Side-chain swaps in a nanobody against a LuxR family regulator

A protein surface that mixes nonpolar side chains, charged groups and exposed backbone poses a problem of balance: a binder has to fit its contours while compensating for the water it strips from polar atoms. Here that surface belongs to a LuxR family transcriptional regulator from Actinomycetes, possibly one domain of the full protein, and the binder is a nanobody (VHH). All structures and binding effects described here are computed, and none has been measured.

Target sequence: MSVVTTSITASSTAAARTGAGPASRSVRTGAAAGRRRTYTAHTSPDVTITAAEAEFAGQFGSSPGEICGRALCDLLQASPPVRLRHRFTDLSEGRTNWFTERVTGRDGNGRDFSAVMTATAVTGPAGPAGLVILLRPLGEAPVPRPCEPTLSELDARVLEGVAGGASTVQLAARVYLSRQGVEYRVGQLLRRFEAPNRPALVARAHAMGLFAPGQWPPQVLPDFIA

Starting nanobody sequence: EVQLLESGGGEVQPGGSLRLSCAASGSTSGLLADSWYRQAPGKQREWVSTITRKGSTLYAESVKGRFTISRDNAKNTLYLQMSSLRAEDTAVYYCARYVVRPDELGIGYVYWGQGTLVTVKP

Predicted complex (target, then binder):
């Protein structure tokens, strides 16, 4: 994966970069009561998979090594297929910052599975840096969870800064914390939102409706702030 | 399924006023926010204003003090009152409704209207 392997030069500001070591963070978090977890992959701006959780790849009967380099649209179907391409075009042209679409994939046993996919644009200092893909396989009833998460004012400001691409240093200055304090808060947000890294945290926040679509800089809707 | 239809666009002189309306149909279940966006020719769509389910309002800096968003819940209609219009406000204006669907684990969806053209003549 060129972005991750070459990101030793590019991701200097993000504390939540995917690990420099191989797959050391692939241990599943939390109990797997059913298969309702959201699985994460990253793509280039042209929607080629550059990294994937083992569970993401496993949905397609693949491993992370095998699935990297594949076009995401070749793994998924929407009806009609042109609709999915239009959605990705909207992302690449900046008309939206994210979208959610119901998709179909094929598992390793040749069976179709349905899922909800959220695609979120990642913006770097030099412009578009790719996408974060969240995949939520569909099943019977979803696991209940709070419908309306409530953030402290501080956590909302931290989340907004992360979503806007702020470095840890920039964010520390904005929220009057040390760099360690920012890293602690980001870590708590990552755990709370079950996100493996900062881009995935942002993708989950968008998917949960914490930000208004297309608003820049990102702003947490006041209804979610205690 | 939510459907949105904008109206109220037209031509206006600089300094003039217009009120845009967005008639929504369908369920209001899961409403998070309603918004206005605009897209000038050759430019990307830009956010203008948002009103949340609870009624909080947010505005882009370029329109603060000139535009007012409101919603009539009984009529299921969103409004954008525009005043002190300038040539740079010329654009197609879109309303959008942002909802959370309970059957998809609380995932947000955006519904868009077709747009209404506002032209501010030089």
């Amino acid at each position: 994966m060129s972005v991750v392997t070459t990101s030793i030069t590019a991701s200097s500001t993000a504390a939540a970069r995917t690990g420099a070591g191989p797959a050391s963070r692939s241990v599943r978090t939390g109990a797997a009561a059913g298969r309702r977890r959201t699985y994460t992959a990253h793509t280039s701006p042209d929607v080629t998979i550059t990294a994937a959780e083992a569970e993401f790849a496993g949905q397609f009967g693949s491993s992370p090594g095998e699935i990297c380099g594949r076009a995401l649209c070749d793994l998924l179907q929407a009806s009609p297929p042109v609709r999915l391409r239009h959605r990705f075009t909207d992302l690449s042209e900046g008309r939206t910052n994210w979208f959610t679409e119901r998709v179909t994939g094929r598992d390793g046993n040749g069976r179709d599975f349905s899922a909800v996919m959220t695609a979120t644009a990642v913006t770097g200092p030099a412009g578009p840096a790719g996408l974060v893909i969240l995949l939520r396989p569909l099943g019977e009833a979803p696991v209940p969870r709070p419908c309306e998460p409530t953030l402290s004012e501080l956590d909302a400001r931290v989340l907004e800064g992360v979503a806007g691409g702020a470095s840890t240093v920039q964010l520390a200055a904005r929220v009057y914390l040390s760099r360690q304090g920012v890293e602690y808060r980001v870590g708590q947000l990552l755990r709370r939102f079950e996100a493996p890294n900062r881009p995935a945290l942002v993708a989950r926040a968008h998917a949960m409706g914490l930000f208004a679509p297309g608003q820049w800089p990102p702003q947490v809707l006041p209804d979610f702030i205690a | 399924e939510v459907q949105l239809l904008e109206s109220g666009g037209g031509e206006v002189q600089p300094g003039g006023s217009l009120r845009l309306s967005c008639a929504a149909s369908g369920s209001t279940s899961g409403l998070l926010a309603d918004s206005w966006y605009r897209q000038a020719p050759g430019k990307q769509r830009e956010w203008v204003s948002t009103i949340t389910r609870k009624g909080s309002t947010l505005y882009a800096e370029s329109v603060k003090g000139r535009f007012t968003i409101s919603r009539d819940n009984a009529k299921n209609t969103l409004y954008l009152q525009m005043s002190s219009l300038r040539a740079e406000d010329t654009a197609v204006y879109y309303c959008a409704r942002y909802v959370v669907r309970p059957d998809e684990l609380g995932i947000g969806y955006v519904y868009w209207g077709q747009g209404t053209l506002v032209t501010v003549k030089p």

Residues are numbered sequentially along each chain, without an antibody numbering scheme. Each mutant is compared with the parent sequence, meaning the best design up to that point.

The first mutant carries Y109S in CDR3, the nanobody's third binding loop. The starting design cannot be placed reliably on the target, so the partners of Y109 are unknown. The mutant ranks lower. Its placement is also uncertain, and no contact explains the cost of losing the aromatic ring.

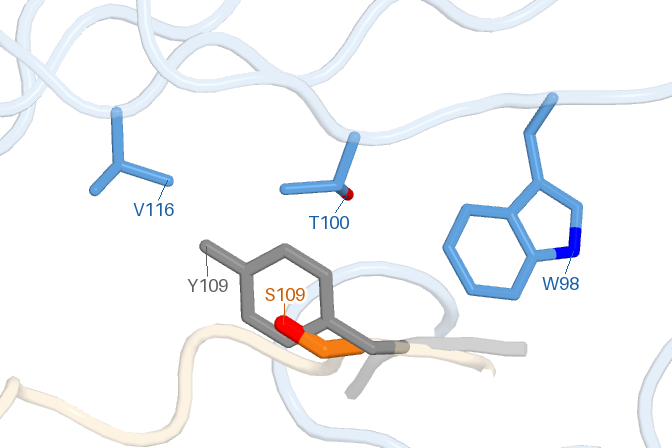
Binder swap Y109S near target W98, T100 and V116, with the old side chain in gray, the new one in orange and target residues in blue. Only one of the repeated predictions is pictured each time, with dashes for its possible hydrogen bonds; the text counts only contacts that most of the models share.

Y98L replaces another CDR3 tyrosine, also without assignable contacts, with a branched aliphatic side chain. Predicted binding is reduced. The model again settles on no dependable arrangement, leaving the cause open.

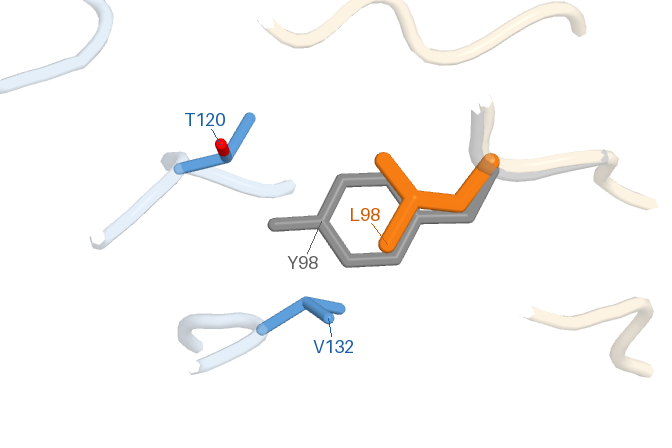
Binder swap Y98L, with parent and mutant superimposed near target T120 and V132.

In CDR2, T52V exchanges a hydroxyl for a methyl group on a threonine whose partners are likewise undefined. This mutant comes out behind in the prediction. Neither version yields a complex reliable enough to show why, and the starting design remains the parent sequence.

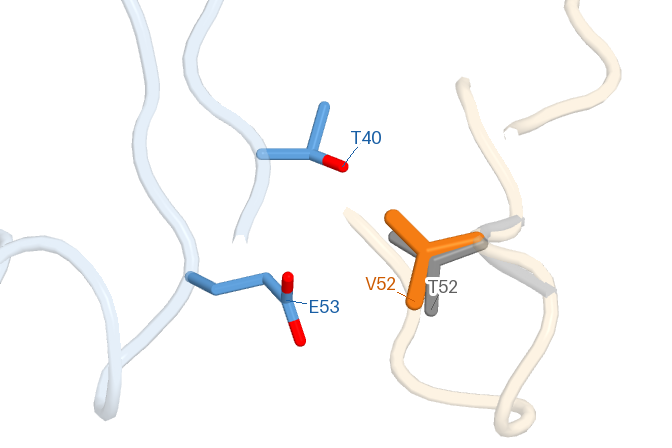
Binder swap T52V, with parent and mutant superimposed near target T40 and E53.

E104L puts a nonpolar leucine in place of a charged CDR3 glutamate with no established contacts. The mutant ranks far higher and becomes the parent sequence. The nanobody now takes up a well-defined position, with L104 resting against target V116. Leucine probably suits this spot because it can cover a nonpolar side chain without the cost of removing water from a carboxylate.

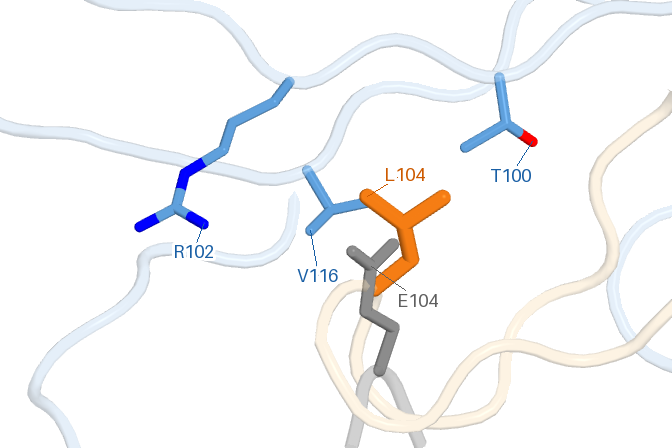
Binder swap E104L beside target T100, R102 and V116.

I107F introduces an aromatic ring where a CDR3 isoleucine touches target T100 and A207. The swap is predicted to stabilize the complex and is carried forward. F107 keeps both partners and also reaches target V116, T118 and R136. Elsewhere, binder L104 gains contact with target T100, while binder Y98 loses contact with target A212. The broader ring appears to cover more of the target's strand surface while still reaching the neighboring helix.

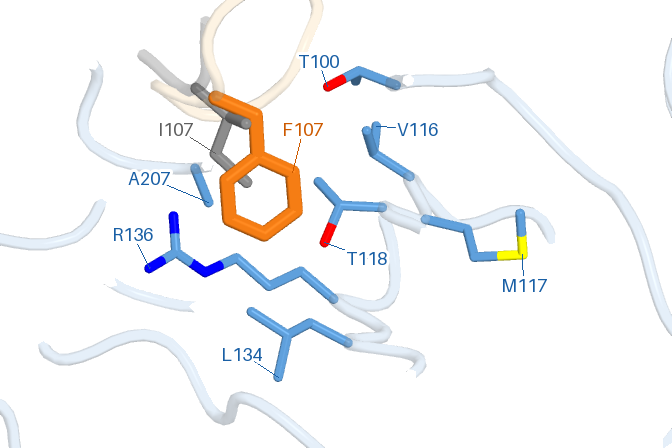
Binder swap I107F among target T100, V116, T118, R136 and A207.

K54R alters a CDR2 lysine that lies against target D223 and forms a backbone hydrogen bond with it. Predicted binding is essentially unchanged, and lysine stays. Arginine reproduces both interactions, suggesting that either long, positively charged side chain serves and that the guanidinium group adds little.

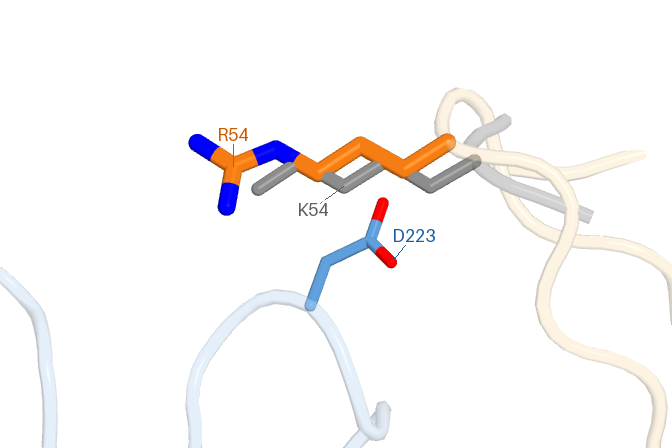
Binder swap K54R next to target D223.

T50G + L105Q changes two loops together. In CDR2, T50 only grazes target A212 and L221. In CDR3, L105 contacts target R36, V116, R136 and L138 and makes a backbone hydrogen bond to R136. The pair ranks lower and is dropped. G50 has no consistent partner, while Q105 retains all of leucine's interactions except that with target R36. A polar amide may be a poorer neighbor for target V116 and L138, or glycine may loosen CDR2, but the two effects cannot be separated.

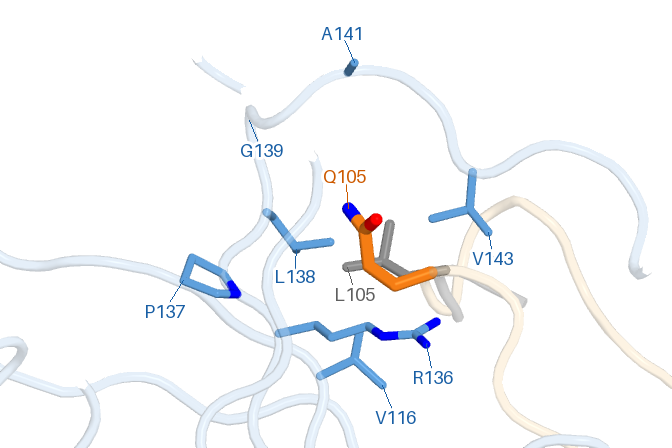
Binder swap L105Q with target V116, R136, L138 and V143.

G108A adds a methyl group to a CDR3 glycine whose backbone hydrogen-bonds to target T100 and to the backbone of target A207. The mutant comes out ahead in the prediction, so alanine joins the parent sequence. A108 preserves both bonds and gains contact with target W98, although binder T52 loses its contact with target L221 and binder Y98 its hydrogen bond to the backbone of target H206. The methyl group plausibly fills a small space beside the tryptophan and may also limit the loop's flexibility.

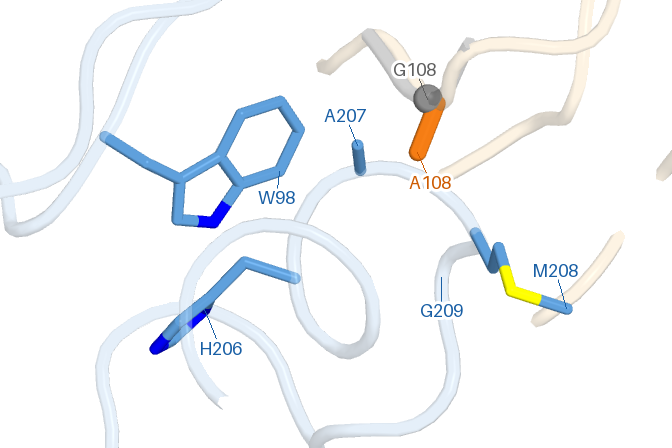
Binder swap G108A near target W98, H206, A207, M208 and G209.

Y98L + V100Y removes one aromatic ring from CDR3 and adds another. Binder Y98 touches target W98, G209, P213 and L221 and hydrogen-bonds to the backbone of target F211, whereas binder V100 merely brushes target M208. Predicted binding is improved, and both swaps are kept. Binder L98 retains only target W98 and G209, and binder Y100 lies against target P146. Binder T52 regains target L221, while binder L32 and Y37 lose contact with target F224 and G214, respectively.

Aromatic rings often pair well with proline, so the new tyrosine contact may offset what is lost at binder position 98. However, Y98L alone ranks lower only in the very different setting of the starting design, and V100Y is not tested alone, so neither swap can take the credit.

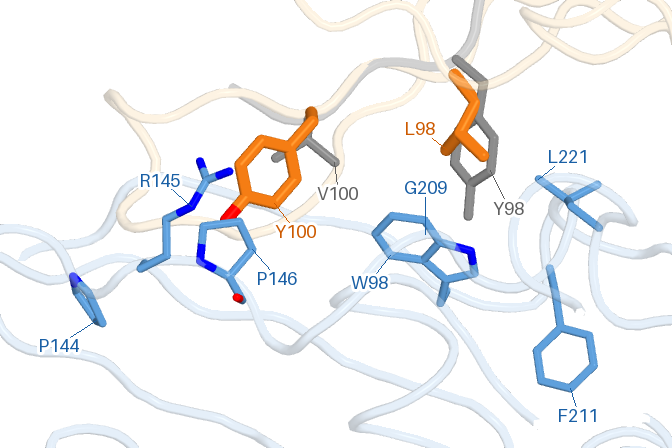
Binder swaps Y98L + V100Y with target W98, P146, G209, F211 and L221.

Y100M + F107E replaces two CDR3 rings: the tyrosine against target P146 and the phenylalanine spanning target T100, V116, T118, R136 and A207. Together the swaps are predicted to destabilize the complex severely. Binder M100 finds no lasting contact. Binder E107 hydrogen-bonds to target T118 and forms a salt bridge with target R136, but no longer touches the other three residues. Binder D103 also loses its salt bridge with target R102, while binder L98 picks up target P213. The new polar bonds seem unable to repay the lost nonpolar contact, though each swap's share is unknown.

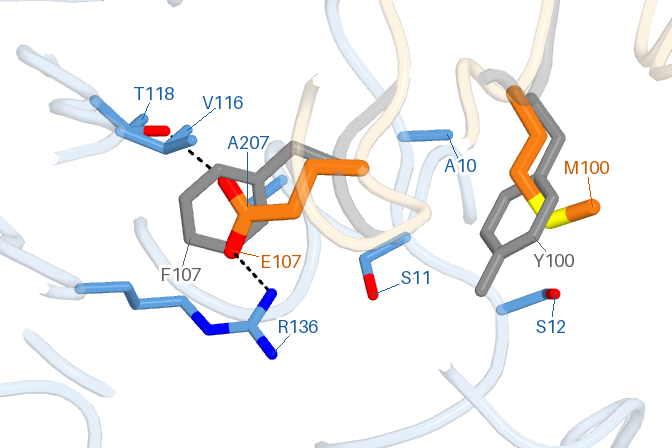
Binder swaps Y100M + F107E with target residues including V116, T118, R136 and A207.

K54G removes the side chain of the CDR2 lysine that rests on target D223 and bonds to it through the backbone. This mutant ranks far lower, and its position on the target becomes uncertain. Since arginine is tolerated here, a long basic side chain may help to seat the loop beside the aspartate. Glycine could also leave the backbone too mobile to hold its hydrogen bond.

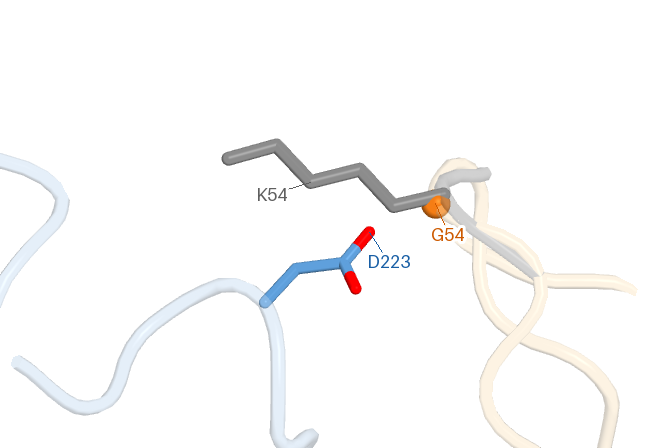
Binder swap K54G, with parent and mutant superimposed near target D223.

L105I shifts the branch point of the CDR3 leucine, which in the current parent sequence touches target V116, R136, L138 and V143 and makes a backbone hydrogen bond to R136. The two come out about level in the prediction, and leucine is retained. Isoleucine preserves all these interactions, as might be expected from its similar size and nonpolar character. Binder R45 comes close to the like-charged target R95, with no evident net cost.

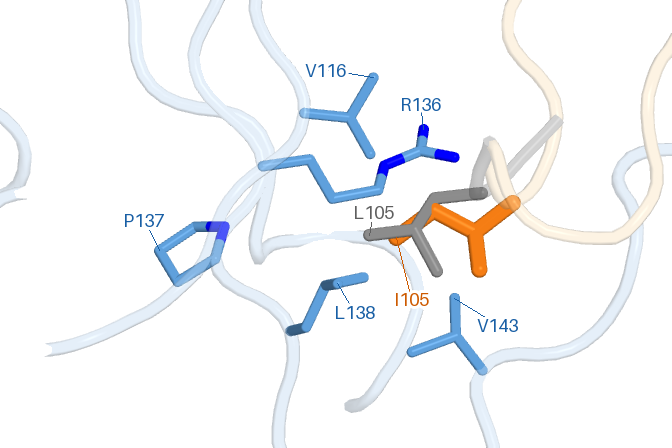
Binder swap L105I among target V116, R136, P137, L138 and V143.

T52Y places a phenol ring where the CDR2 threonine contacts target L221 and D223 and hydrogen-bonds to the latter. Predicted binding is sharply reduced. No reliable complex remains from which to read new contacts, but tyrosine may be too bulky for the space. Valine, which matches threonine's size but lacks its hydroxyl, also ranks lower in the starting design, hinting that both size and hydrogen bonding matter.

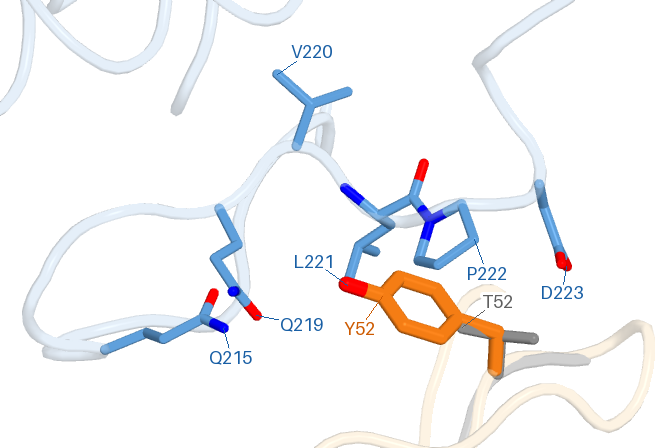
Binder swap T52Y, with parent and mutant superimposed near target Q219, L221, P222 and D223.

L105W substitutes an indole for the leucine lying against target V116, R136, L138 and V143. The mutant ranks about the same, leaving the parent sequence in place. W105 keeps the backbone hydrogen bond to target R136 and the contact with V143, and trades its other packing for target P142. Taken with the isoleucine result, this suggests an accommodating position where different nonpolar side chains find comparable contacts.

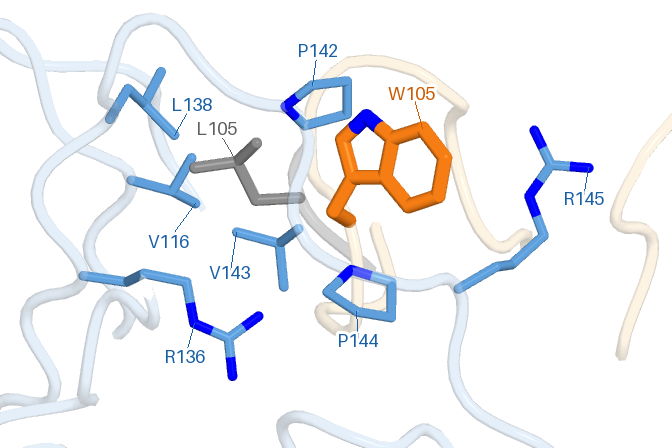
Binder swap L105W with target V116, R136, L138, P142 and V143.

S56L exchanges a small polar CDR2 residue, which sits against target P222, for a larger nonpolar one. The mutant falls far behind in the prediction and can no longer be placed with confidence. Leucine may crowd the proline and displace the loop from neighboring target D223, although there are no dependable contacts to confirm this.

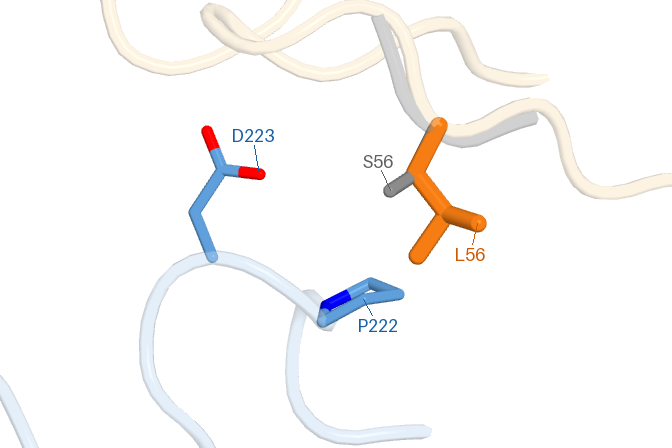
Binder swap S56L, with parent and mutant superimposed near target P222 and D223.

The best design overall carries Y98L + V100Y + E104L + I107F + G108A, all in CDR3. It ranks far higher than the starting design and has a confidently predicted interface.

Final nanobody sequence: EVQLLESGGGEVQPGGSLRLSCAASGSTSGLLADSWYRQAPGKQREWVSTITRKGSTLYAESVKGRFTISRDNAKNTLYLQMSSLRAEDTAVYYCARLVYRPDLLGFAYVYWGQGTLVTVKP

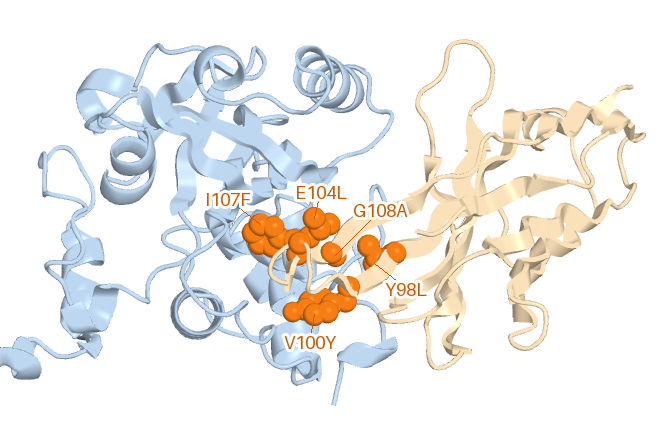
The whole final complex, with the target in pale blue, the binder in pale orange and the side chains that differ from the start as orange spheres.

Against this target, the predictions favor a largely nonpolar CDR3 laid across the strands bearing target W98, T100, V116, T118 and R136. On the binder, that means leucine at 104, an aromatic ring at 107 and alanine at 108, whose methyl group meets target W98 while its backbone stays hydrogen-bonded. Binder position 105 accepts leucine, isoleucine or tryptophan about equally. Binder L98 and Y100 are favored as a pair, and binder D103 supplies a modelled salt bridge to target R102.

Along target L221, P222 and D223, the predictions favor keeping CDR2 as it is, with small hydroxyl-bearing residues at binder positions 52 and 56 and lysine or arginine at 54. They argue against bulky side chains at 52 or 56, glycine at 54 and glutamate at 104. On the weaker evidence of paired swaps, they also discourage polar or charged replacements at binder positions 105 and 107, even where a new salt bridge can form.